# Fitting a minibinder to a Mailhella TusE/DsrC/DsvC family sulfur relay protein

The binder covers a surface of this sulfur relay protein where helices meet the C-terminal loop, with exposed hydrophobic side chains flanked by an arginine and two lysines.

Target: MAEVSYEGKTFEVDEDGFLLRFDDWCPEWLDYVKESEGIAELSDDHKKVIDFLQDYYKKNGIAPMVRIMTKNTGYKLKDIYALFPSGPGKGACKMAGLPKPTGCV

Starting binder: DDEDILEIFERAFEWLRRNPNEEAAEELLDMVEELLEEAEEEGDEEIIRRVEELIRKLRRLIRRIRRRRRNR

Structure prediction before any mutation:
């Protein structure tokens, strides 16, 4: 277990920097990951992906596979990488407060 | 672009060769198959060829992992 401090808040994270507990997710966490990814502003496209991921996780208890994400959001894989430079796992899932996906990306 | 994404997946495959994990390999295969679909829509023949080769490598790795699990 490790900690990250951002704008007066402290977050518990796993070894790879993912939020340890989904219930700790808040706007400050979102801003923290946005800044670390170099994203200037979160667009409606970003928010659509994040909302999908959080809703999916609340229902299923796991992060979705990438094809589930692309099918349900309508974004192609390259659109996901354009929105989230670190990709669907290290970028999008991390920003949404989901645990690290099992996959390699 | 597709080449940058493919390079990420190729590095992930090399890690999986050294650190076999059936679930992780299947997840990577799913992502690589999605990239193939996108590359085919764009008609990038070099990317298509490389993605198809990676798919073959991944399928072979998954079969090897499954066989080792059965033989144990």

The 72-residue binder approaches with its first two helices. Below, residues numbered 65 and up are the target's, and the rest are the binder's. All structures and outcomes are computed predictions, unverified by measurement. Each step mutates the reference, meaning the best design so far.

## Step 1: E38I

Binder E38, on helix 2, lies against target K76 and L77 and hydrogen-bonds to the backbone of L77 and K78. My read is a predicted loss in affinity, so the reference stays. The variant has no reliable placement, but isoleucine cannot make those hydrogen bonds, a likely cause.

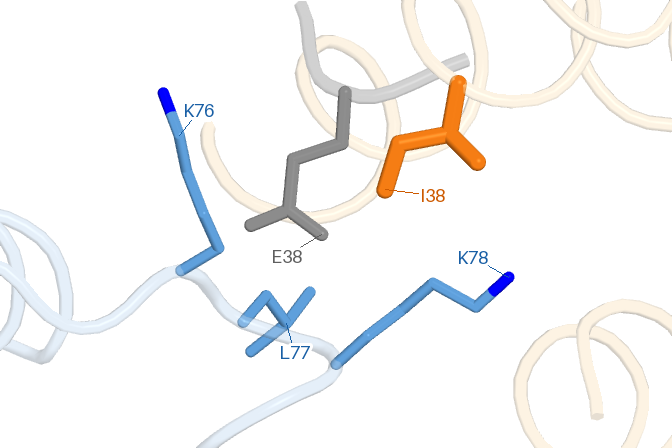
E38I, with the old side chain gray, the new one orange, and target K76, L77 and K78 blue. In every panel, a dashed line is a polar contact in that particular model; only those that persist from model to model count as bonds in the text.

## Step 2: I8Y, W15T, L16F, E42S

I8 touches target Y81, W15 touches C104, E42 pairs with K78, and L16 has no stable partner. This variant is predicted to bind far less tightly and is dropped. Its position is uncertain, and no single mutation can be blamed.

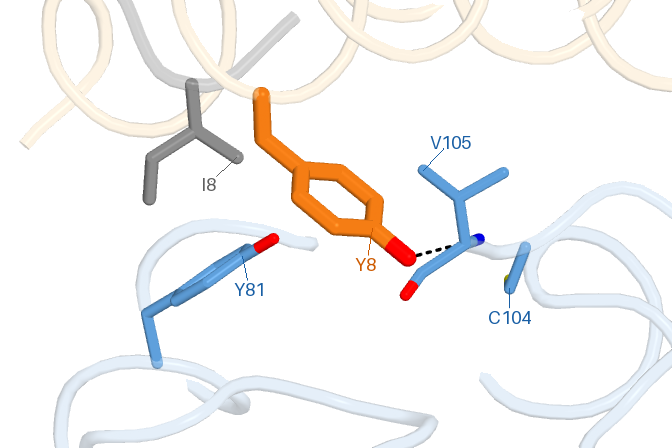
I8Y with target Y81, C104 and V105.

## Step 3: E23S

E23, on helix 2, rests on target T102. With E23S, the modelled complex holds about as before, and the reference stays. Serine only grazes T102, suggesting that this contact contributes little.

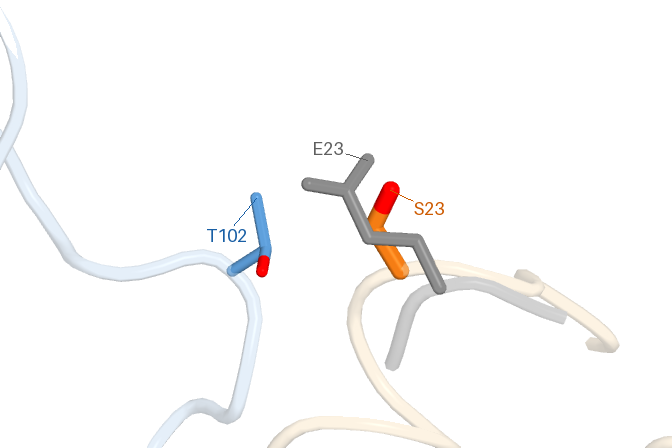
E23S with target T102.

## Step 4: E38P

Proline replaces the glutamate bonded to the backbone of target L77 and K78. If it is introduced, binding is expected to weaken greatly, so E38 stays. No clear binding mode emerges; proline probably both forfeits those bonds and distorts helix 2.

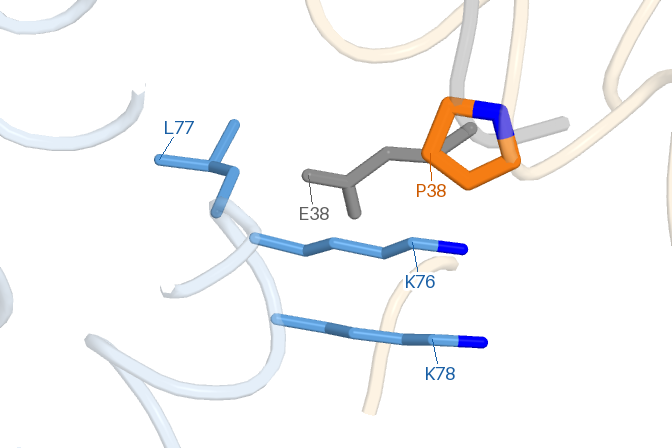
E38P laid onto the reference pose, with target K76, L77 and K78.

## Step 5: F9D

F9, on helix 1, sits against target L77 and V105. I read this as a large loss in predicted affinity, and it is dropped. The variant cannot be placed reliably, but a charge between two hydrophobic side chains would likely be costly.

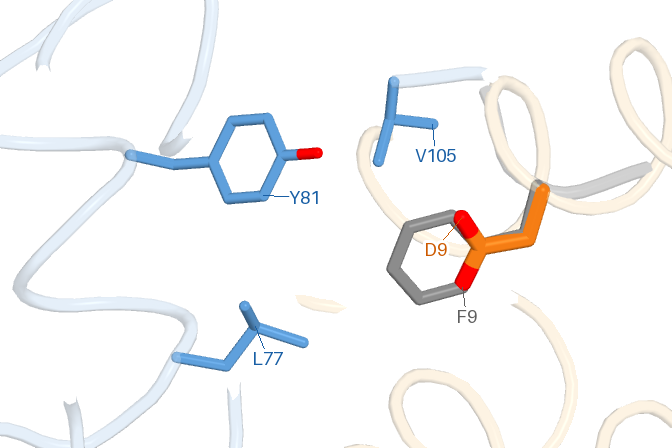
F9D laid onto the reference pose, with target L77, Y81 and V105.

## Step 6: L16I

L16, on helix 1, makes no lasting target contact. The variant is predicted to bind about as tightly and is not kept. Isoleucine also finds no stable partner, and a new salt bridge from E33 to target R67 brings no evident benefit.

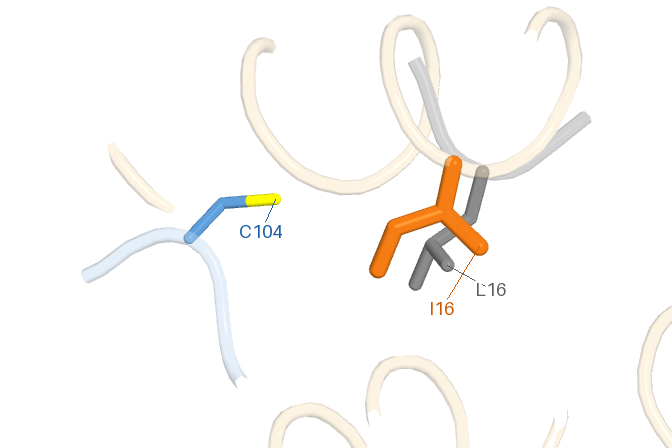
L16I with target C104.

## Step 7: I5L, F9V, E38R, E42F

I5 and F9 together cover target L77, K78, Y81 and V105, while E38 and E42 engage the K76–K78 stretch. Owing to these mutations, the modelled complex weakens sharply, and all are dropped. Its geometry is unresolved, though losing two acids and adding arginine beside two lysines plausibly contributes.

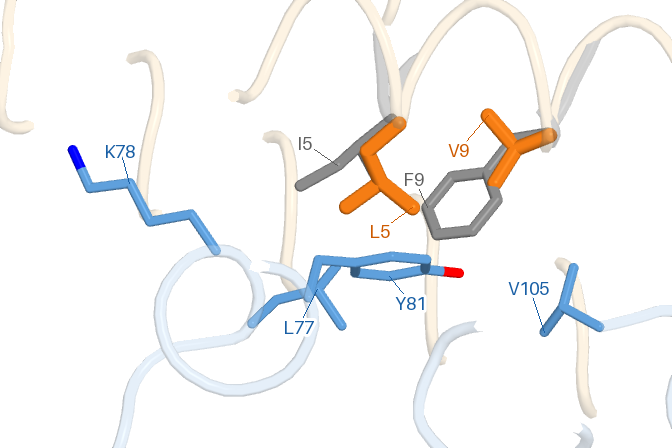
I5L and F9V laid onto the reference pose, with target L77, K78, Y81 and V105.

## Step 8: M31I

M31, on helix 2, contacts target V66 and V105. If isoleucine replaces it, predicted binding stays about the same, so methionine remains. I31 keeps both contacts, it and L35 reach L77, and E33 pairs with R67. The extra contacts bring no clear advantage.

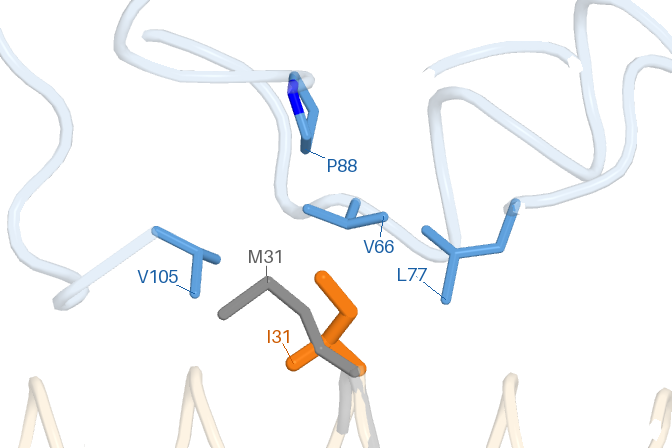
M31I with target V66, L77, P88 and V105.

## Step 9: D30A

D30, on helix 2, touches target M65 and holds R67 by a salt bridge and a backbone hydrogen bond. My read is no real difference in predicted affinity, and D30 stays. Alanine merely brushes M65 and V66, so those polar bonds may scarcely repay the cost of shedding water.

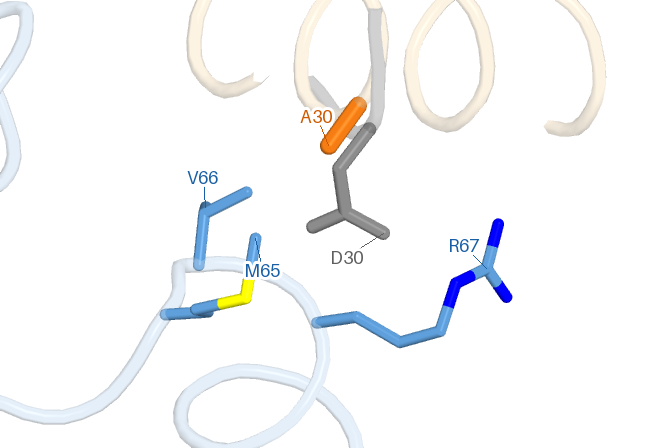
D30A with target M65, V66 and R67.

## Step 10: F9Y

This adds a hydroxyl to the ring lying against target L77 and V105. The variant is predicted to bind much less tightly and is discarded. Without a dependable structure, I can only suspect that the site dislikes the added polarity or length.

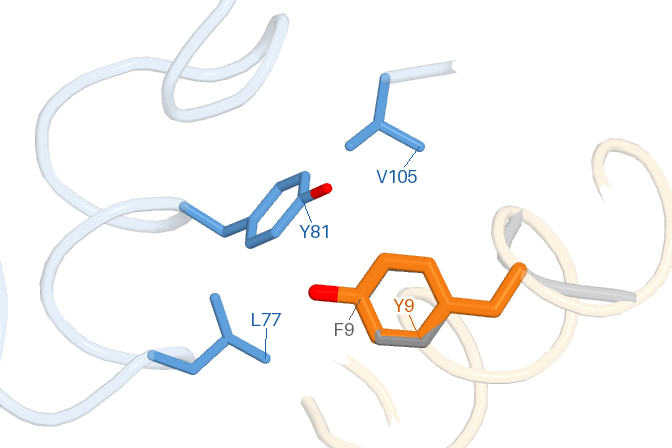
F9Y laid onto the reference pose, with target L77, Y81 and V105.

## Step 11: F9L

Leucine replaces the same ring beside target L77 and V105. Owing to F9L, the modelled complex strengthens greatly, and this becomes the reference. L9 itself only skims V105, but E27 and E30 gain hydrogen bonds to the backbone of T102 and V66 respectively, and E34 meets R67. A smaller, still hydrophobic side chain may let helix 2 settle more favorably.

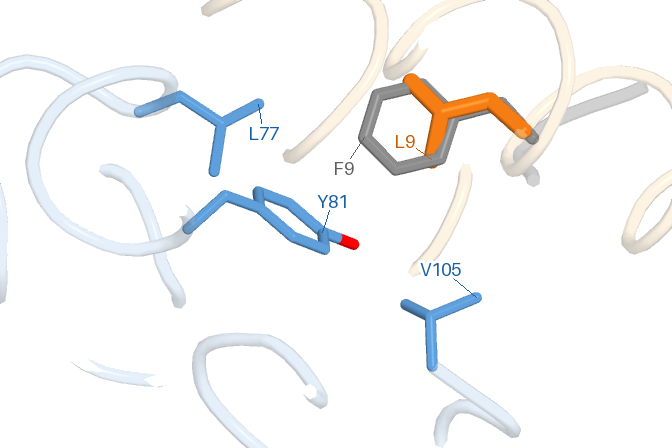
F9L with target L77, Y81 and V105.

## Step 12: A24H, E34S, L35M, E38D

A24 lightly touches target T102 and G103, and L35 brushes L77. E34 bonds to R67 and T70, and E38 to the L77–K78 backbone. If all four change, binding is expected to weaken greatly, so none is kept. H24 and M35 lack stable contacts, S34 and D38 lose the polar bonds, and E41 releases K76. The shorter side chains at 34 and 38 probably cannot reach far enough, though neither is tested alone.

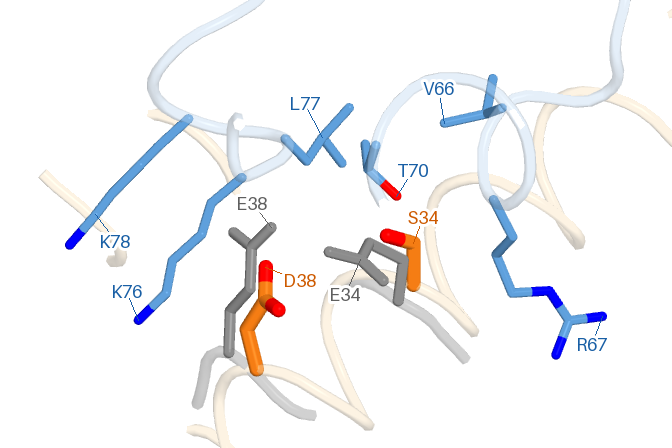
E34S and E38D with target R67, T70, K76, L77 and K78.

## Step 13: E27N

E27, on helix 2, lies along target T102 and G103, hydrogen-bonding to both. I read this as a gain in predicted affinity, and N27 joins the reference. Asparagine retains only a bond to the T102 backbone, so the contacts do not explain the gain.

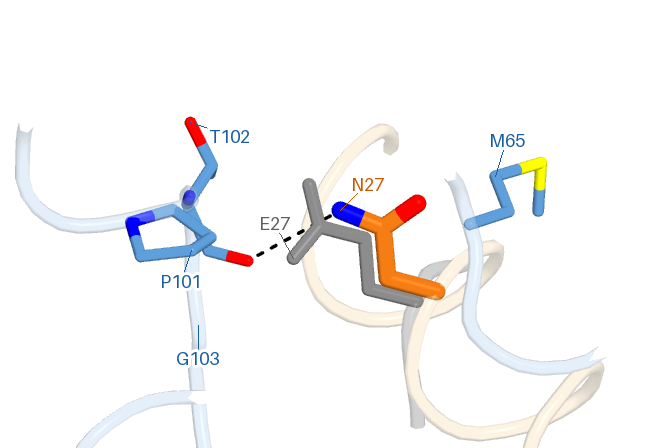
E27N with target M65, P101, T102 and G103.

## Step 14: I5V

I5, on helix 1, nestles against target L77, K78 and Y81. The variant is predicted to bind less tightly and is set aside. Valine keeps all three partners, but M31 leaves V105, N27 shifts from T102 to G103, and A24 meets G103. A small change in seating may be responsible.

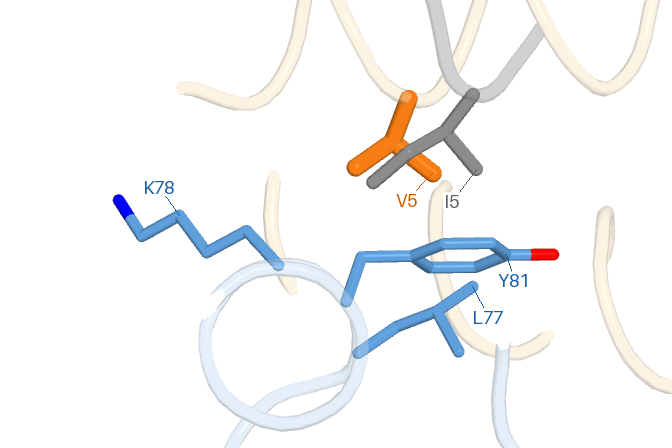
I5V with target L77, K78 and Y81.

## Step 15: E26K, D30M, E38Y, E41R

E26 grazes target M65, D30 bonds to the V66–R67 backbone, E38 bonds to the L77–K78 backbone, and E41 pairs with K76. With these mutations, the modelled complex weakens severely, and the reference stands. No trustworthy placement results; removing four acids and adding two bases probably suits this basic surface poorly.

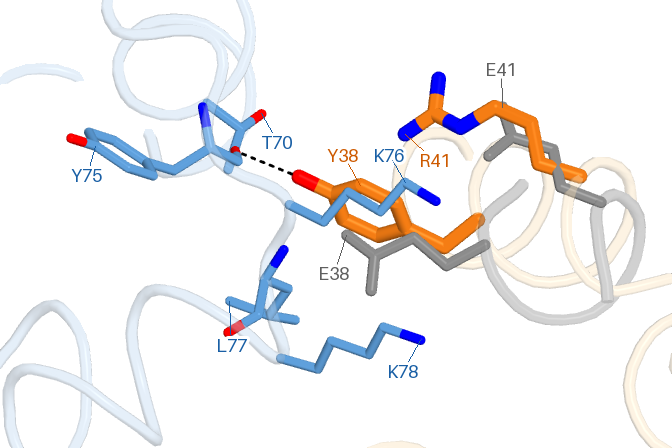
E38Y and E41R with target T70, Y75, K76, L77 and K78.

## Step 16: I5V, A12I, D30E, E34V

I5 contacts target L77, K78 and Y81, and A12 just reaches V105. D30 engages M65 through R67, while E34 bonds to R67 and T70. If these mutations go in together, predicted binding improves, so all four enter the reference.

I12 now presses on V105, E30 keeps both backbone bonds, and V34 touches R67 without polar bonds. V5 keeps its partners and D2 pairs with K78, although E38 loses its K78 bond. Better coverage of V105 by I12 is a plausible but untested cause. Since I5V alone is unfavorable, its effect is apparently offset or altered here.

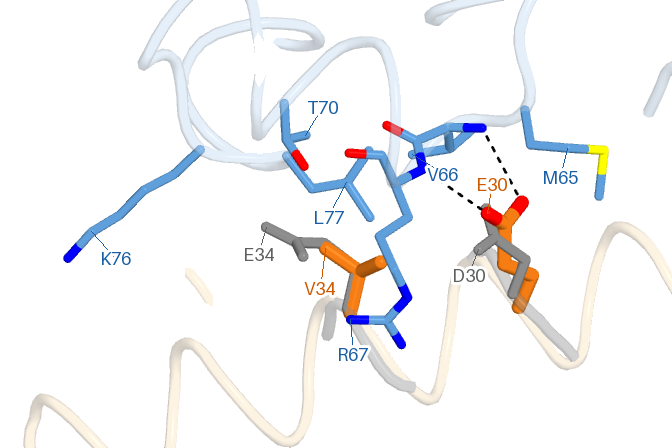
D30E and E34V with target M65, V66, R67 and T70.

## Step 17: V5P, I8L, V34L, E38D

V5 touches target L77, K78 and Y81, I8 touches Y81, V34 meets R67, and E38 bonds to the L77 backbone. My read is a large predicted loss in affinity, so the reference stays. L8 keeps Y81 and L34 adds V66, but P5 retains only Y81 and D38 only K76. A loosened hold around L77 and K78 is the likely problem.

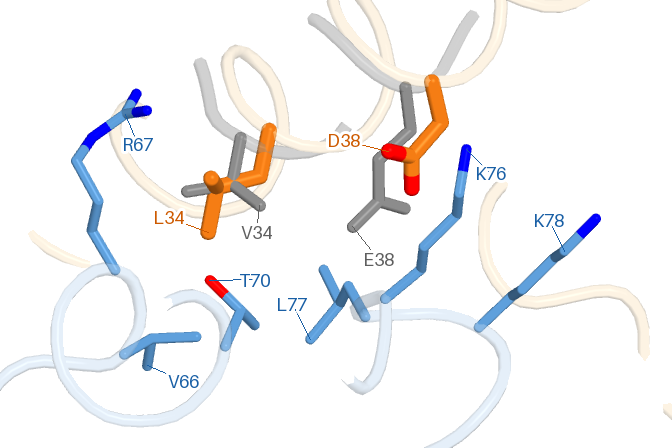
E38D and V34L with target V66, R67, K76, L77 and K78.

## Step 18: L9F, I12D, E23R, E30Y

L9 brushes target L77 and Y81, I12 covers V105, E23 rests on T102, and E30 bonds to the V66–R67 backbone. This variant is predicted to bind less tightly and is dropped. F9 makes fuller contact, but D12 leaves V105, R23 only skims the loop, and Y30 loses the V66 bond. Both the restored ring and the charge near V105 could contribute.

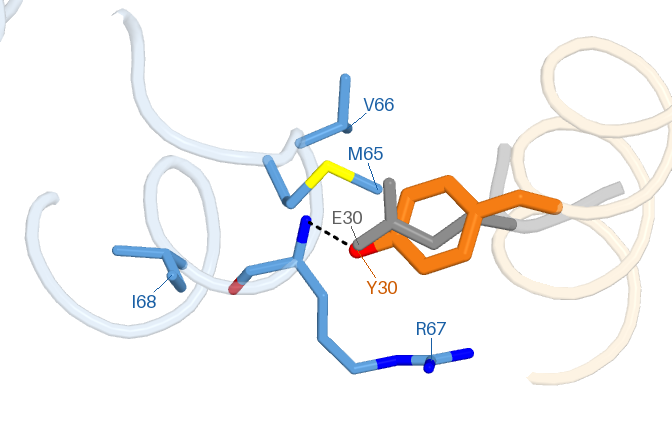
E30Y with target M65, V66, R67 and I68.

## Step 19: A24L

A24, on helix 2, sits against target G103. Owing to A24L, the modelled complex weakens, so alanine stays. Leucine contacts V105 instead, and M31 regains V105. The added bulk may prevent a close approach to G103.

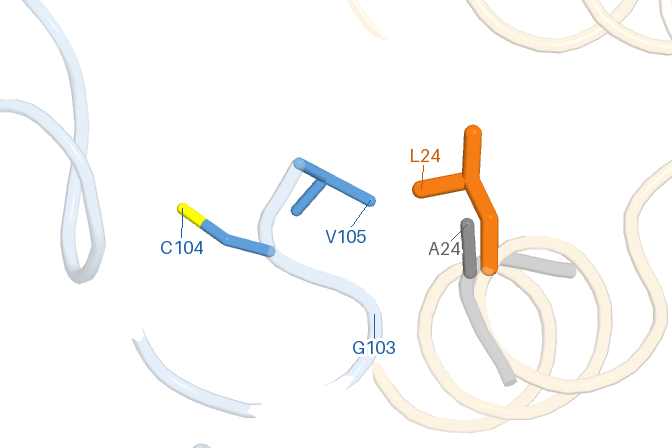
A24L with target G103, C104 and V105.

## The resulting design and what the target wants

The best design comes from step 16 and carries I5V, F9L, A12I, E27N, D30E and E34V. It is predicted to bind far better than the start, with a confidently modelled interface.

Final binder: DDEDVLEILERIFEWLRRNPNEEAAENLLEMVEVLLEEAEEEGDEEIIRRVEELIRKLRRLIRRIRRRRRNR

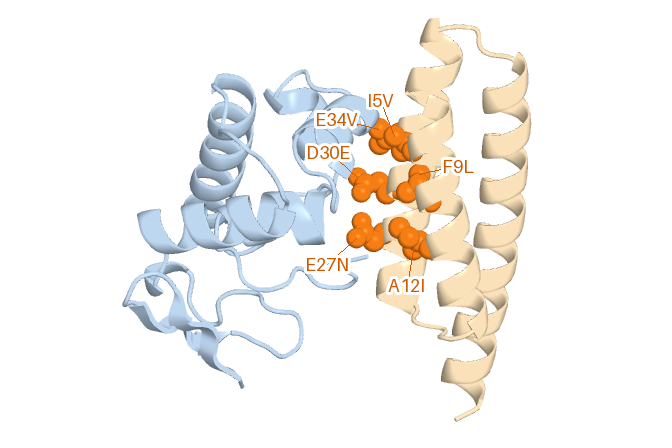
The final complex, with the target pale blue, the binder pale orange, and side chains that differ from the start as orange spheres.

The predictions favor a hydrophobic center, with binder positions 5, 8, 12 and 31 covering target V66, L77, Y81, P88 and V105. Position 9 does best with leucine, the largest single gain.

Around that center they favor acids. E38 reaches the target's L77 backbone, and every variant replacing it fares worse. D2, E41 and E42 pair with the lysines K76 and K78, and E37 with R67. E30 bonds to the V66–R67 backbone, although an earlier design tolerates alanine there, and V34 rests on R67. Against the C-terminal loop, the preference is for a small residue at 24 and asparagine at 27.

The predictions argue against aspartate or tyrosine at 9, bulk at 24, proline at 38, and combinations that shorten E38 or put positive charges beside the target's lysines.